An antibody Fv against the pyocin activator PrtN

Let me begin with a methionine, near the end of a helix and just ahead of a glycine in the following loop. It belongs to our target, the pyocin activator protein PrtN from Gammaproteobacteria.

The target sequence: MTGRTARNTNNLLSTKAMLAGMFGMKPCIPLDEIATEFLDISIKTAQRKARLNELPFPTFRLGISQKSPWYVNLDDLAIYIDERSSSARKAWQRAMI

The starting Fv: VH: QVQLQESGPGLVKPSETLSLTCTVSGFSIILDSIHWVRQAPGKGLEWLGVIAGSGSSNYNTPFTSRLTISVDTSKNQFSLKLSSVTAADTAVYYCARNKHLPFDHWGQGTLVTVSS VL: EIVLTQSPDFQSVTPKEKVTITCRASQSVSNYLHWYQQKPDQSPKLLIKHASSSVSGIPSRFSGSGSGTDFTLTINSLEAEDAATYYCQQNYGLSHTFGQGTKLEIK

Backbone model:
């Protein structure tokens, strides 16, 4: 069994598959479903940050109303998680030398 | 405005395939998902699986070999097929929508009895 | 598989009392735990989402708390119409399981 570095693209696919399962296989996830677990902020704070374009991934509304729900694309959430994990792994590796 | 309606035969013979349809209206089939949940008489709720309007599906582990969930977007219909049924599959079958909330709208349910 | 265990299975209650129902998960589900009410011969109805978040149209006497493995549904000042079976449900795992249910009856 070789090392897991040859599977970096497989990590993205695995993350997306896990997220899809959690969120009903939906291509876009309502922001209020992820605010607490993935961002450690309240739904109200997440909505404010979405309006101000301050979240660490793109968000969007499907309606034109100021009250329309915010969404994140499943791919963008998976990419965000994988990028955070990759950055942490590099920092950890540097600390272990 | 959001409506879900289950339909199908009320009686199915053992070893045959149970087939149900959930007809939907009042929401975006493309962005939402439909879950199937059943409840045996006098028992609790059991999650069966989910399908999104894209056709992507996920099944509860015990049912992966017998269950097929599908969608026909041209008809606003979601379908469930459960093969090799036994008396243990007698239940009320519900479809339920997932959009912003876990299961915010449910159909009225349809009873399927598995009996000789 | 994540198993949800509710307590109690059954409770006979008096109107105006405070009622507490618990749900314990076999492993952490973060806040991906939801509560439903089911009256006899009716479809389930969502009461509380994400452990403690309110749902539009649900009376304020219903509240939820907890995270991780231990969750509570509270009915402050029970009404006669609250006689029903209550279920917790999680979507943290790939299989979105329900608790076994808690039936409330009016004395």
């Amino acid at each position: 069994m070789t090392g897991r570095t040859a599977r970096n693209t497989n990590n993205l696919l695995s993350t997306k598959a896990m997220l899809a399962g959690m969120f009903g296989m939906k291509p876009c996830i309502p922001l209020d479903e992820i605010a607490t677990e993935f961002l450690d902020i309240s739904i109200k704070t997440a909505q404010r940050k979405a309006r101000l374009n301050e979240l660490p991934f793109p968000t969007f509304r499907l309606g034109i109303s100021q009250k329309s729900p915010w969404y994140v694309n499943l791919d963008d959430l998976a990419i965000y998680i994988d990028e955070r994990s990759s950055s942490a792994r590099k920092a950890w590796q540097r600390a272990m030398i | 405005q959001v409506q879900l309606q289950e339909s199908g035969p009320g009686l199915v013979k053992p070893s045959e395939t149970l087939s149900l349809t959930c007809t939907v209206s009042g929401f975006s089939i493309i962005l939402d998902s439909i879950h199937w949940v059943r409840q045996a008489p006098g028992k609790g709720l059991e999650w069966l699986g989910v399908i999104a309007g894209s056709g992507s599906s996920n099944y509860n582990t015990p049912f992966t070999s017998r269950l097929t969930i599908s969608v026909d977007t041209s008809k606003n219909q979601f379908s469930l097929k459960l093969s090799s049924v036994t008396a243990a599959d007698t239940a009320v079958y519900y479809c339920a929508r997932n959009k912003h909330l876990p299961f915010d709208h449910w159909g009225q349910g349809t009873l399927v009895t598995v009996s000789s | 598989e994540i198993v949800l265990t509710q307590s109690p299975d059954f409770q006979s209650v008096t109107p105006k009392e405070k009622v507490t129902i618990t749900c314990r998960a076999s492993q952490s589900v973060s806040n991906y735990l939801h509560w439903y009410q089911q009256k006899p011969d009716q479809s389930p109805k969502l009461l509380i989402k994400h452990a403690s978040s309110s749902v539009s149209g649900i009376p304020s006497r219903f509240s939820g708390s907890g995270s991780g493995t231990d969750f509570t549904l509270t009915i402050n000042s029970l009404e006669a119409e609250d006689a029903a079976t209550y279920y917790c449900q999680q979507n943290y795992g790939l299989s979105h399981t329900f608790g076994q249910g808690t039936k409330l009856e009016i004395k």

Every structure and binding verdict here came from computation, and none from experiment. Numbering is sequential along each chain. Binder residues carry HC for heavy chain or LC for light chain, and unlabelled residues are the target's.

That methionine was Met22. At the start, LC Tyr32 and LC Tyr92 lay against it, and LC Asn91 hydrogen-bonded to its backbone. HC Ser33 and HC Val50 covered Gly24, while the light chain also reached Glu33 and Glu37. Each round changed the best design so far, which I call the reference.

Round one tried HC A52S + HC H100F + LC N91S. The way I see it, this was a predicted loss for binding. HC Ser52 added a hydrogen bond to the Met25 backbone, but LC Ser91 gave up the one to Met22, and HC Phe100 kept Pro69 while losing Tyr71. Those losses may have outweighed the new bond.

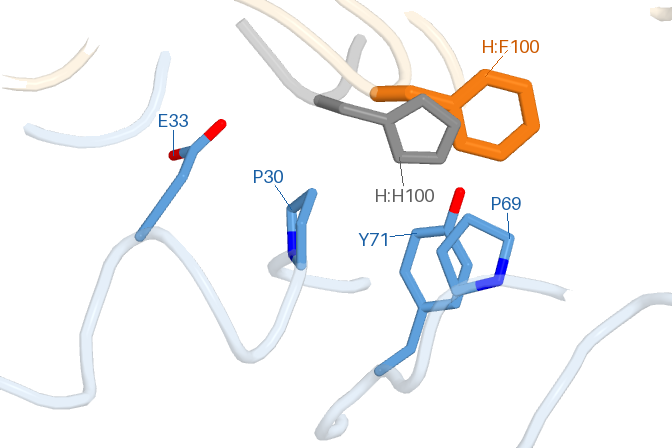
HC H100F near Pro69 and Tyr71, with the old side chain gray, the new one orange and target residues blue. In every panel, a dashed line is a polar contact in that particular model; the text goes by what most predictions agree on, which may be fewer bonds.

Round two, HC N98Q + HC L101M + LC N31R + LC Y32F, appeared beneficial to modelled binding and became the reference. The pose shifted. In CDR-H3, HC Gln98 traded a hydrogen bond with Lys26 for bonds to the backbone of Met22 and Gly24. HC Met101 settled against Met22, Phe23, Glu33 and Phe38, where leucine had only grazed Glu33. In CDR-L1, LC Arg31 formed a salt bridge with Glu37, and LC Phe32 lost tyrosine's bond to the Glu33 backbone but reached Phe38. Better coverage of the hydrophobic patch plausibly helped, though no change was tested alone.

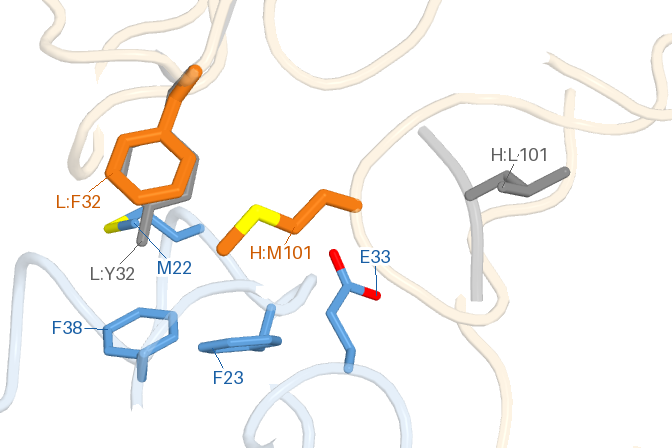
LC Y32F + HC L101M by Met22, Phe23 and Phe38, with the old binder overlaid on the new pose.

Round three, HC A52G + HC S56L + HC H100F, was a computed loss for binding. Without its methyl group, HC Gly52 no longer rested on Met25 and Lys26, and HC Phe100 lacked histidine's hydrogen bond to Glu33. Closer contact between HC Leu56 and Met25 apparently did not compensate.

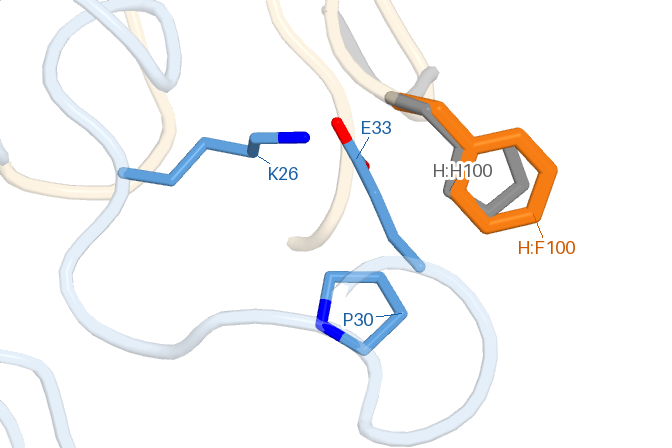
HC H100F beside Lys26, Pro30 and Glu33.

In round four, under HC M101L + LC F32Y + LC H96F, predicted affinity went down. HC Leu101 let go of Met22 and Phe38, and LC Phe96 could not make histidine's hydrogen bond to the Gly21 backbone. LC Tyr32 recovered its bond to Glu33, but the reference stood.

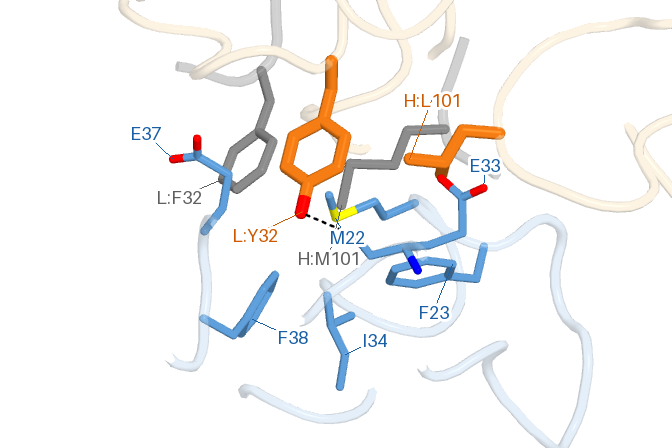
HC M101L + LC F32Y among Met22, Phe23, Glu33 and Phe38.

Round five brought HC S57T + HC H100F + HC D104A. Of the two, reference and variant, the better predicted binder was the variant, which was carried forward. HC Phe100 now lay against Asp32, Glu33 and Ile43, and although histidine's hydrogen bond was gone, HC Lys99 gained a salt bridge to Glu33. Neither of the other changed positions touched the target much, before or after. HC H100F had already appeared in two losing sets, so its effect may have depended on its companions.

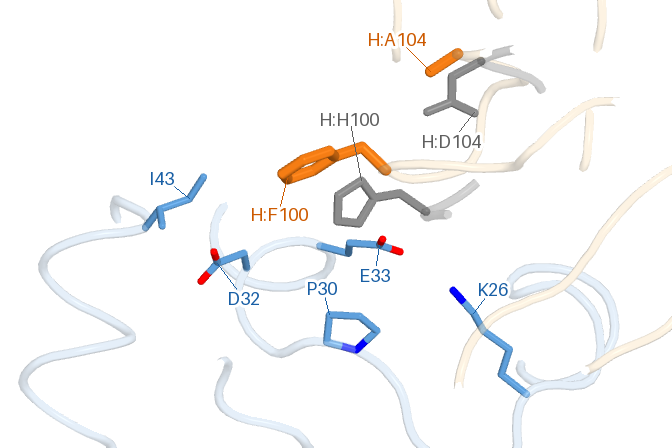
HC H100F + HC D104A, shown with Asp32, Glu33 and Ile43.

As for round six, HC L31V + HC S33R + HC S56G + LC F32V, it was predicted to bind far more loosely. No reliable pose emerged, so I can only reason from the old contacts. HC Ser33 had sat against Gly24 and bonded to its backbone, perhaps leaving no room for arginine. The valines also shortened side chains that had reached Leu62 and Tyr71, and Met22 and Phe38.

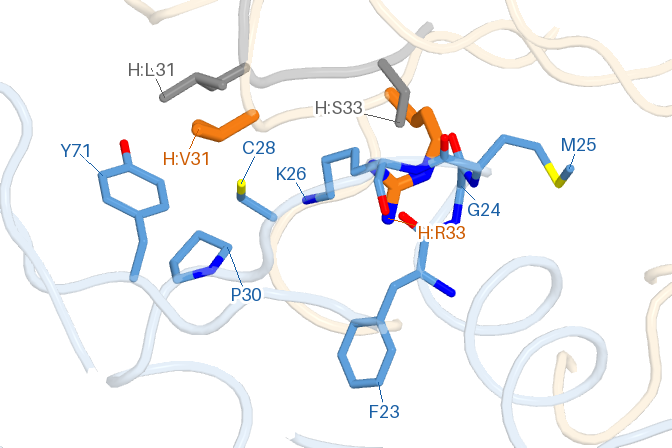
HC S33R + HC L31V overlaid on the reference pose, near Gly24 and Tyr71.

Round seven tried HC A52T + HC S54T + HC M101N + LC R31K. As I read it, this was a large predicted loss, and the complex could not be placed with confidence. Polar asparagine may have been a poor substitute for HC Met101 against Met22 and Phe23, and branched threonine may have crowded the spot HC Ala52 had held.

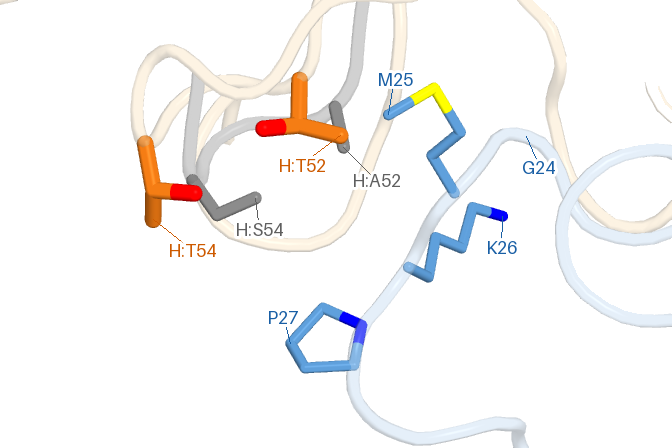
HC A52T + HC S54T beside Met25, Lys26 and Pro27.

Round eight, HC D32Y + HC N58Y + LC F32I, appeared severely detrimental to computed binding and left the pose uncertain. It removed the flat ring that had met Met22 and Phe38, and put bulky tyrosines where smaller residues had bordered Lys26 and Met25. Either could have been costly.

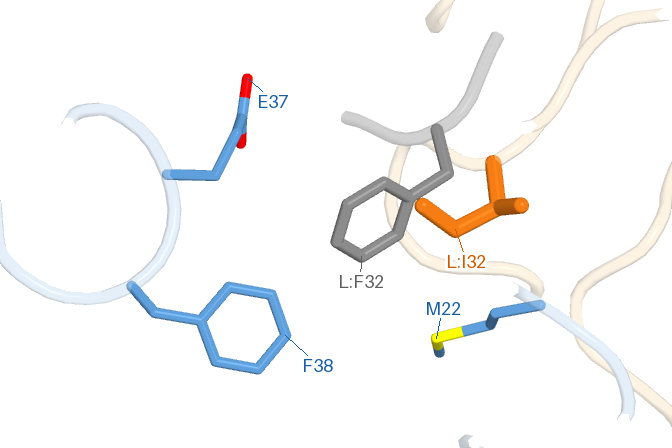
LC F32I with Met22, Glu37 and Phe38.

Round nine, HC S33D + HC V50L + LC R31G + LC Y92F, was a heavy loss for predicted binding, with no dependable structure to inspect. Glycine could not keep the salt bridge from LC Arg31 to Glu37, and I suspect that extra charge and bulk fitted poorly against Gly24.

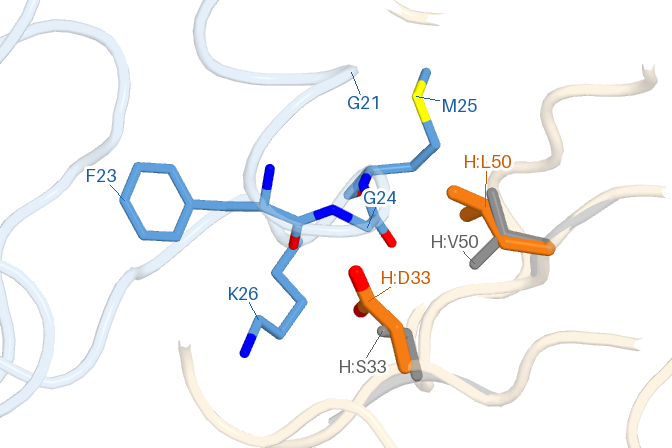
HC S33D + HC V50L overlaid on the reference pose, around Gly24 and Met25.

In round ten, under HC L31V + HC F100L + LC S53D, expected affinity fell sharply. HC Val31 lost Tyr71 and only brushed Leu62. HC Leu100 kept Glu33 but lost Asp32 and Ile43, and the HC Lys99 salt bridge disappeared. Meanwhile LC Asp53 put a negative charge near Glu37, probably a repulsive pairing.

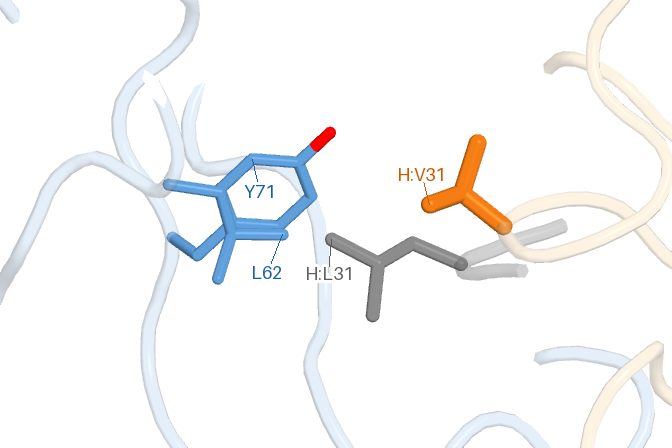
HC L31V next to Leu62 and Tyr71.

Round eleven was HC S33K + HC A52K + LC Y92L. Between reference and variant, the better modelled binder was the reference, by far. The variant had no trustworthy pose. Two long lysines replaced small residues against the loop from Gly24 to Lys26, possibly crowding it and repelling Lys26, and the ring that had covered Met18 and Met22 was gone.

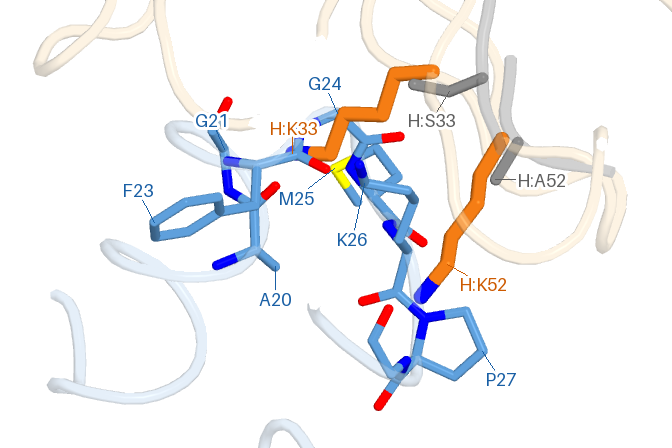
HC S33K + HC A52K overlaid on the reference pose, along Gly24, Met25 and Lys26.

Regarding round twelve, HC A52S + LC N91S + LC L94S, the prediction was much looser binding, again without a settled pose. Serines replaced the nonpolar groups of HC Ala52, on Met25 and Lys26, and LC Leu94, on Leu13. Those modest contacts did not readily explain so large a drop.

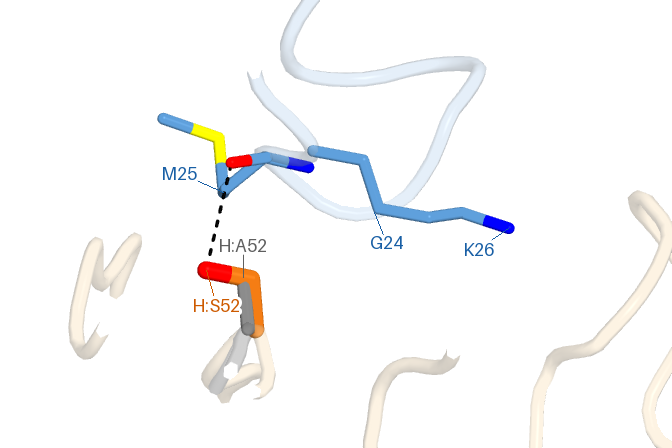
HC A52S by Gly24, Met25 and Lys26.

Round thirteen tried HC S28D + HC S56L + HC P102A. To my eye this was a predicted gain for binding, and it became the reference. Direct contacts offered little explanation: HC Leu56 skimmed Met25 as serine had, and the other two positions had no lasting contact either way. Elsewhere, HC Met101 regained Phe38 while HC Gln98 left Phe23, so removing the proline may have let CDR-H3 adjust.

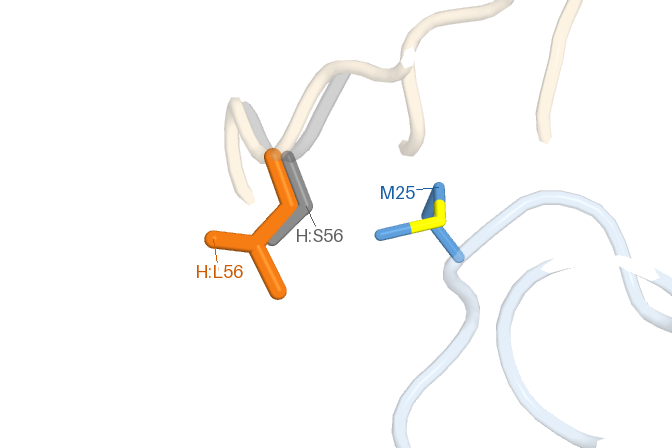
HC S56L alongside Met25.

Round fourteen, HC S33L + HC F100N + LC F32N, appeared very harmful to predicted binding and gave no credible pose. Leucine lacked the hydroxyl of HC Ser33 at Gly24, and asparagines replaced the rings that had reached Ile43 and Phe38, presumably sacrificing much of their packing.

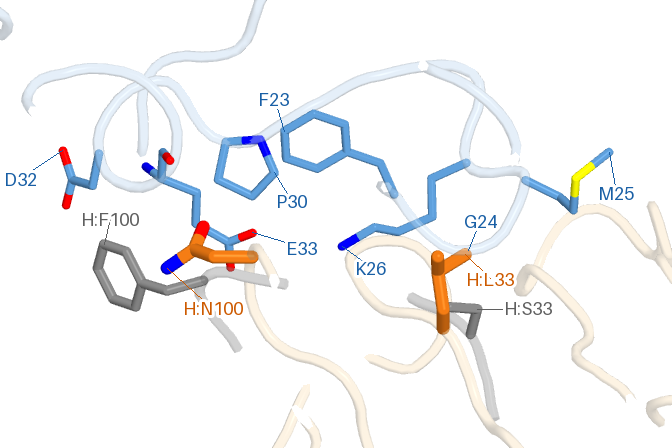
HC F100N + HC S33L overlaid on the reference pose, near Gly24, Asp32 and Glu33.

Round fifteen, HC L31F + HC F100I + LC F32L, was a large computed loss for binding, with the pose unresolved. All three positions stayed hydrophobic, which suggested that shape mattered too. Branched side chains may not have stood in for the two rings, or a new ring may have fitted badly by Leu62 and Tyr71.

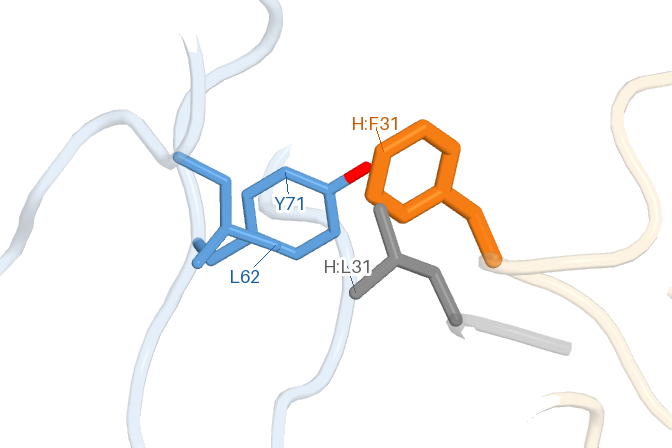
HC L31F with Leu62 and Tyr71.

The best design overall came from round thirteen and was predicted to bind far better than the start. It carried HC S28D + S56L + S57T + N98Q + H100F + L101M + P102A + D104A, together with LC N31R + Y32F.

Its sequence: VH: QVQLQESGPGLVKPSETLSLTCTVSGFDIILDSIHWVRQAPGKGLEWLGVIAGSGLTNYNTPFTSRLTISVDTSKNQFSLKLSSVTAADTAVYYCARQKFMAFAHWGQGTLVTVSS VL: EIVLTQSPDFQSVTPKEKVTITCRASQSVSRFLHWYQQKPDQSPKLLIKHASSSVSGIPSRFSGSGSGTDFTLTINSLEAEDAATYYCQQNYGLSHTFGQGTKLEIK

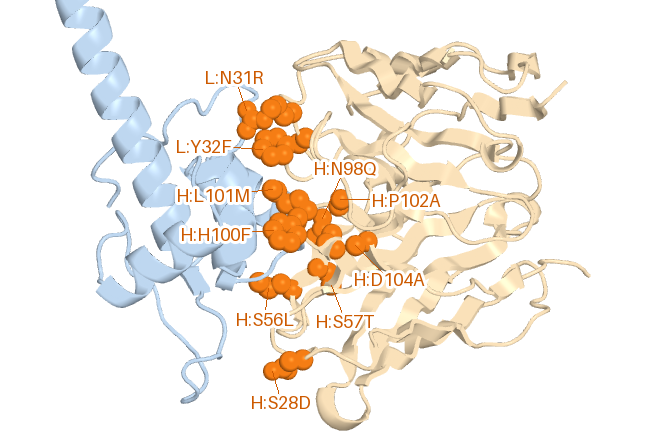
The final complex, with the target pale blue, the binder pale orange and side chains that differ from the start as orange spheres.

So what did this target want? The predictions favored hydrophobic cover over Met22, Phe23 and Phe38, from a flexible HC Met101 and aromatic LC Phe32, with LC Tyr92 spanning Met18 and Met22. HC Phe100 extended the packing to Ile43, and HC Leu31 to Leu62 and Tyr71. They favored polar partners for the backbone at Gly21, Met22 and Gly24, supplied by LC His96, LC Asn91, HC Gln98 and HC Ser33, and positive charges facing the glutamates, HC Lys99 for Glu33 and LC Arg31 for Glu37.

Since the changes came in groups, the cautions are inferences. The predictions argued against replacing small HC Ser33 and HC Ala52 beside the glycine loop, trading the interface rings for branched or polar side chains, and placing an acid near Glu37.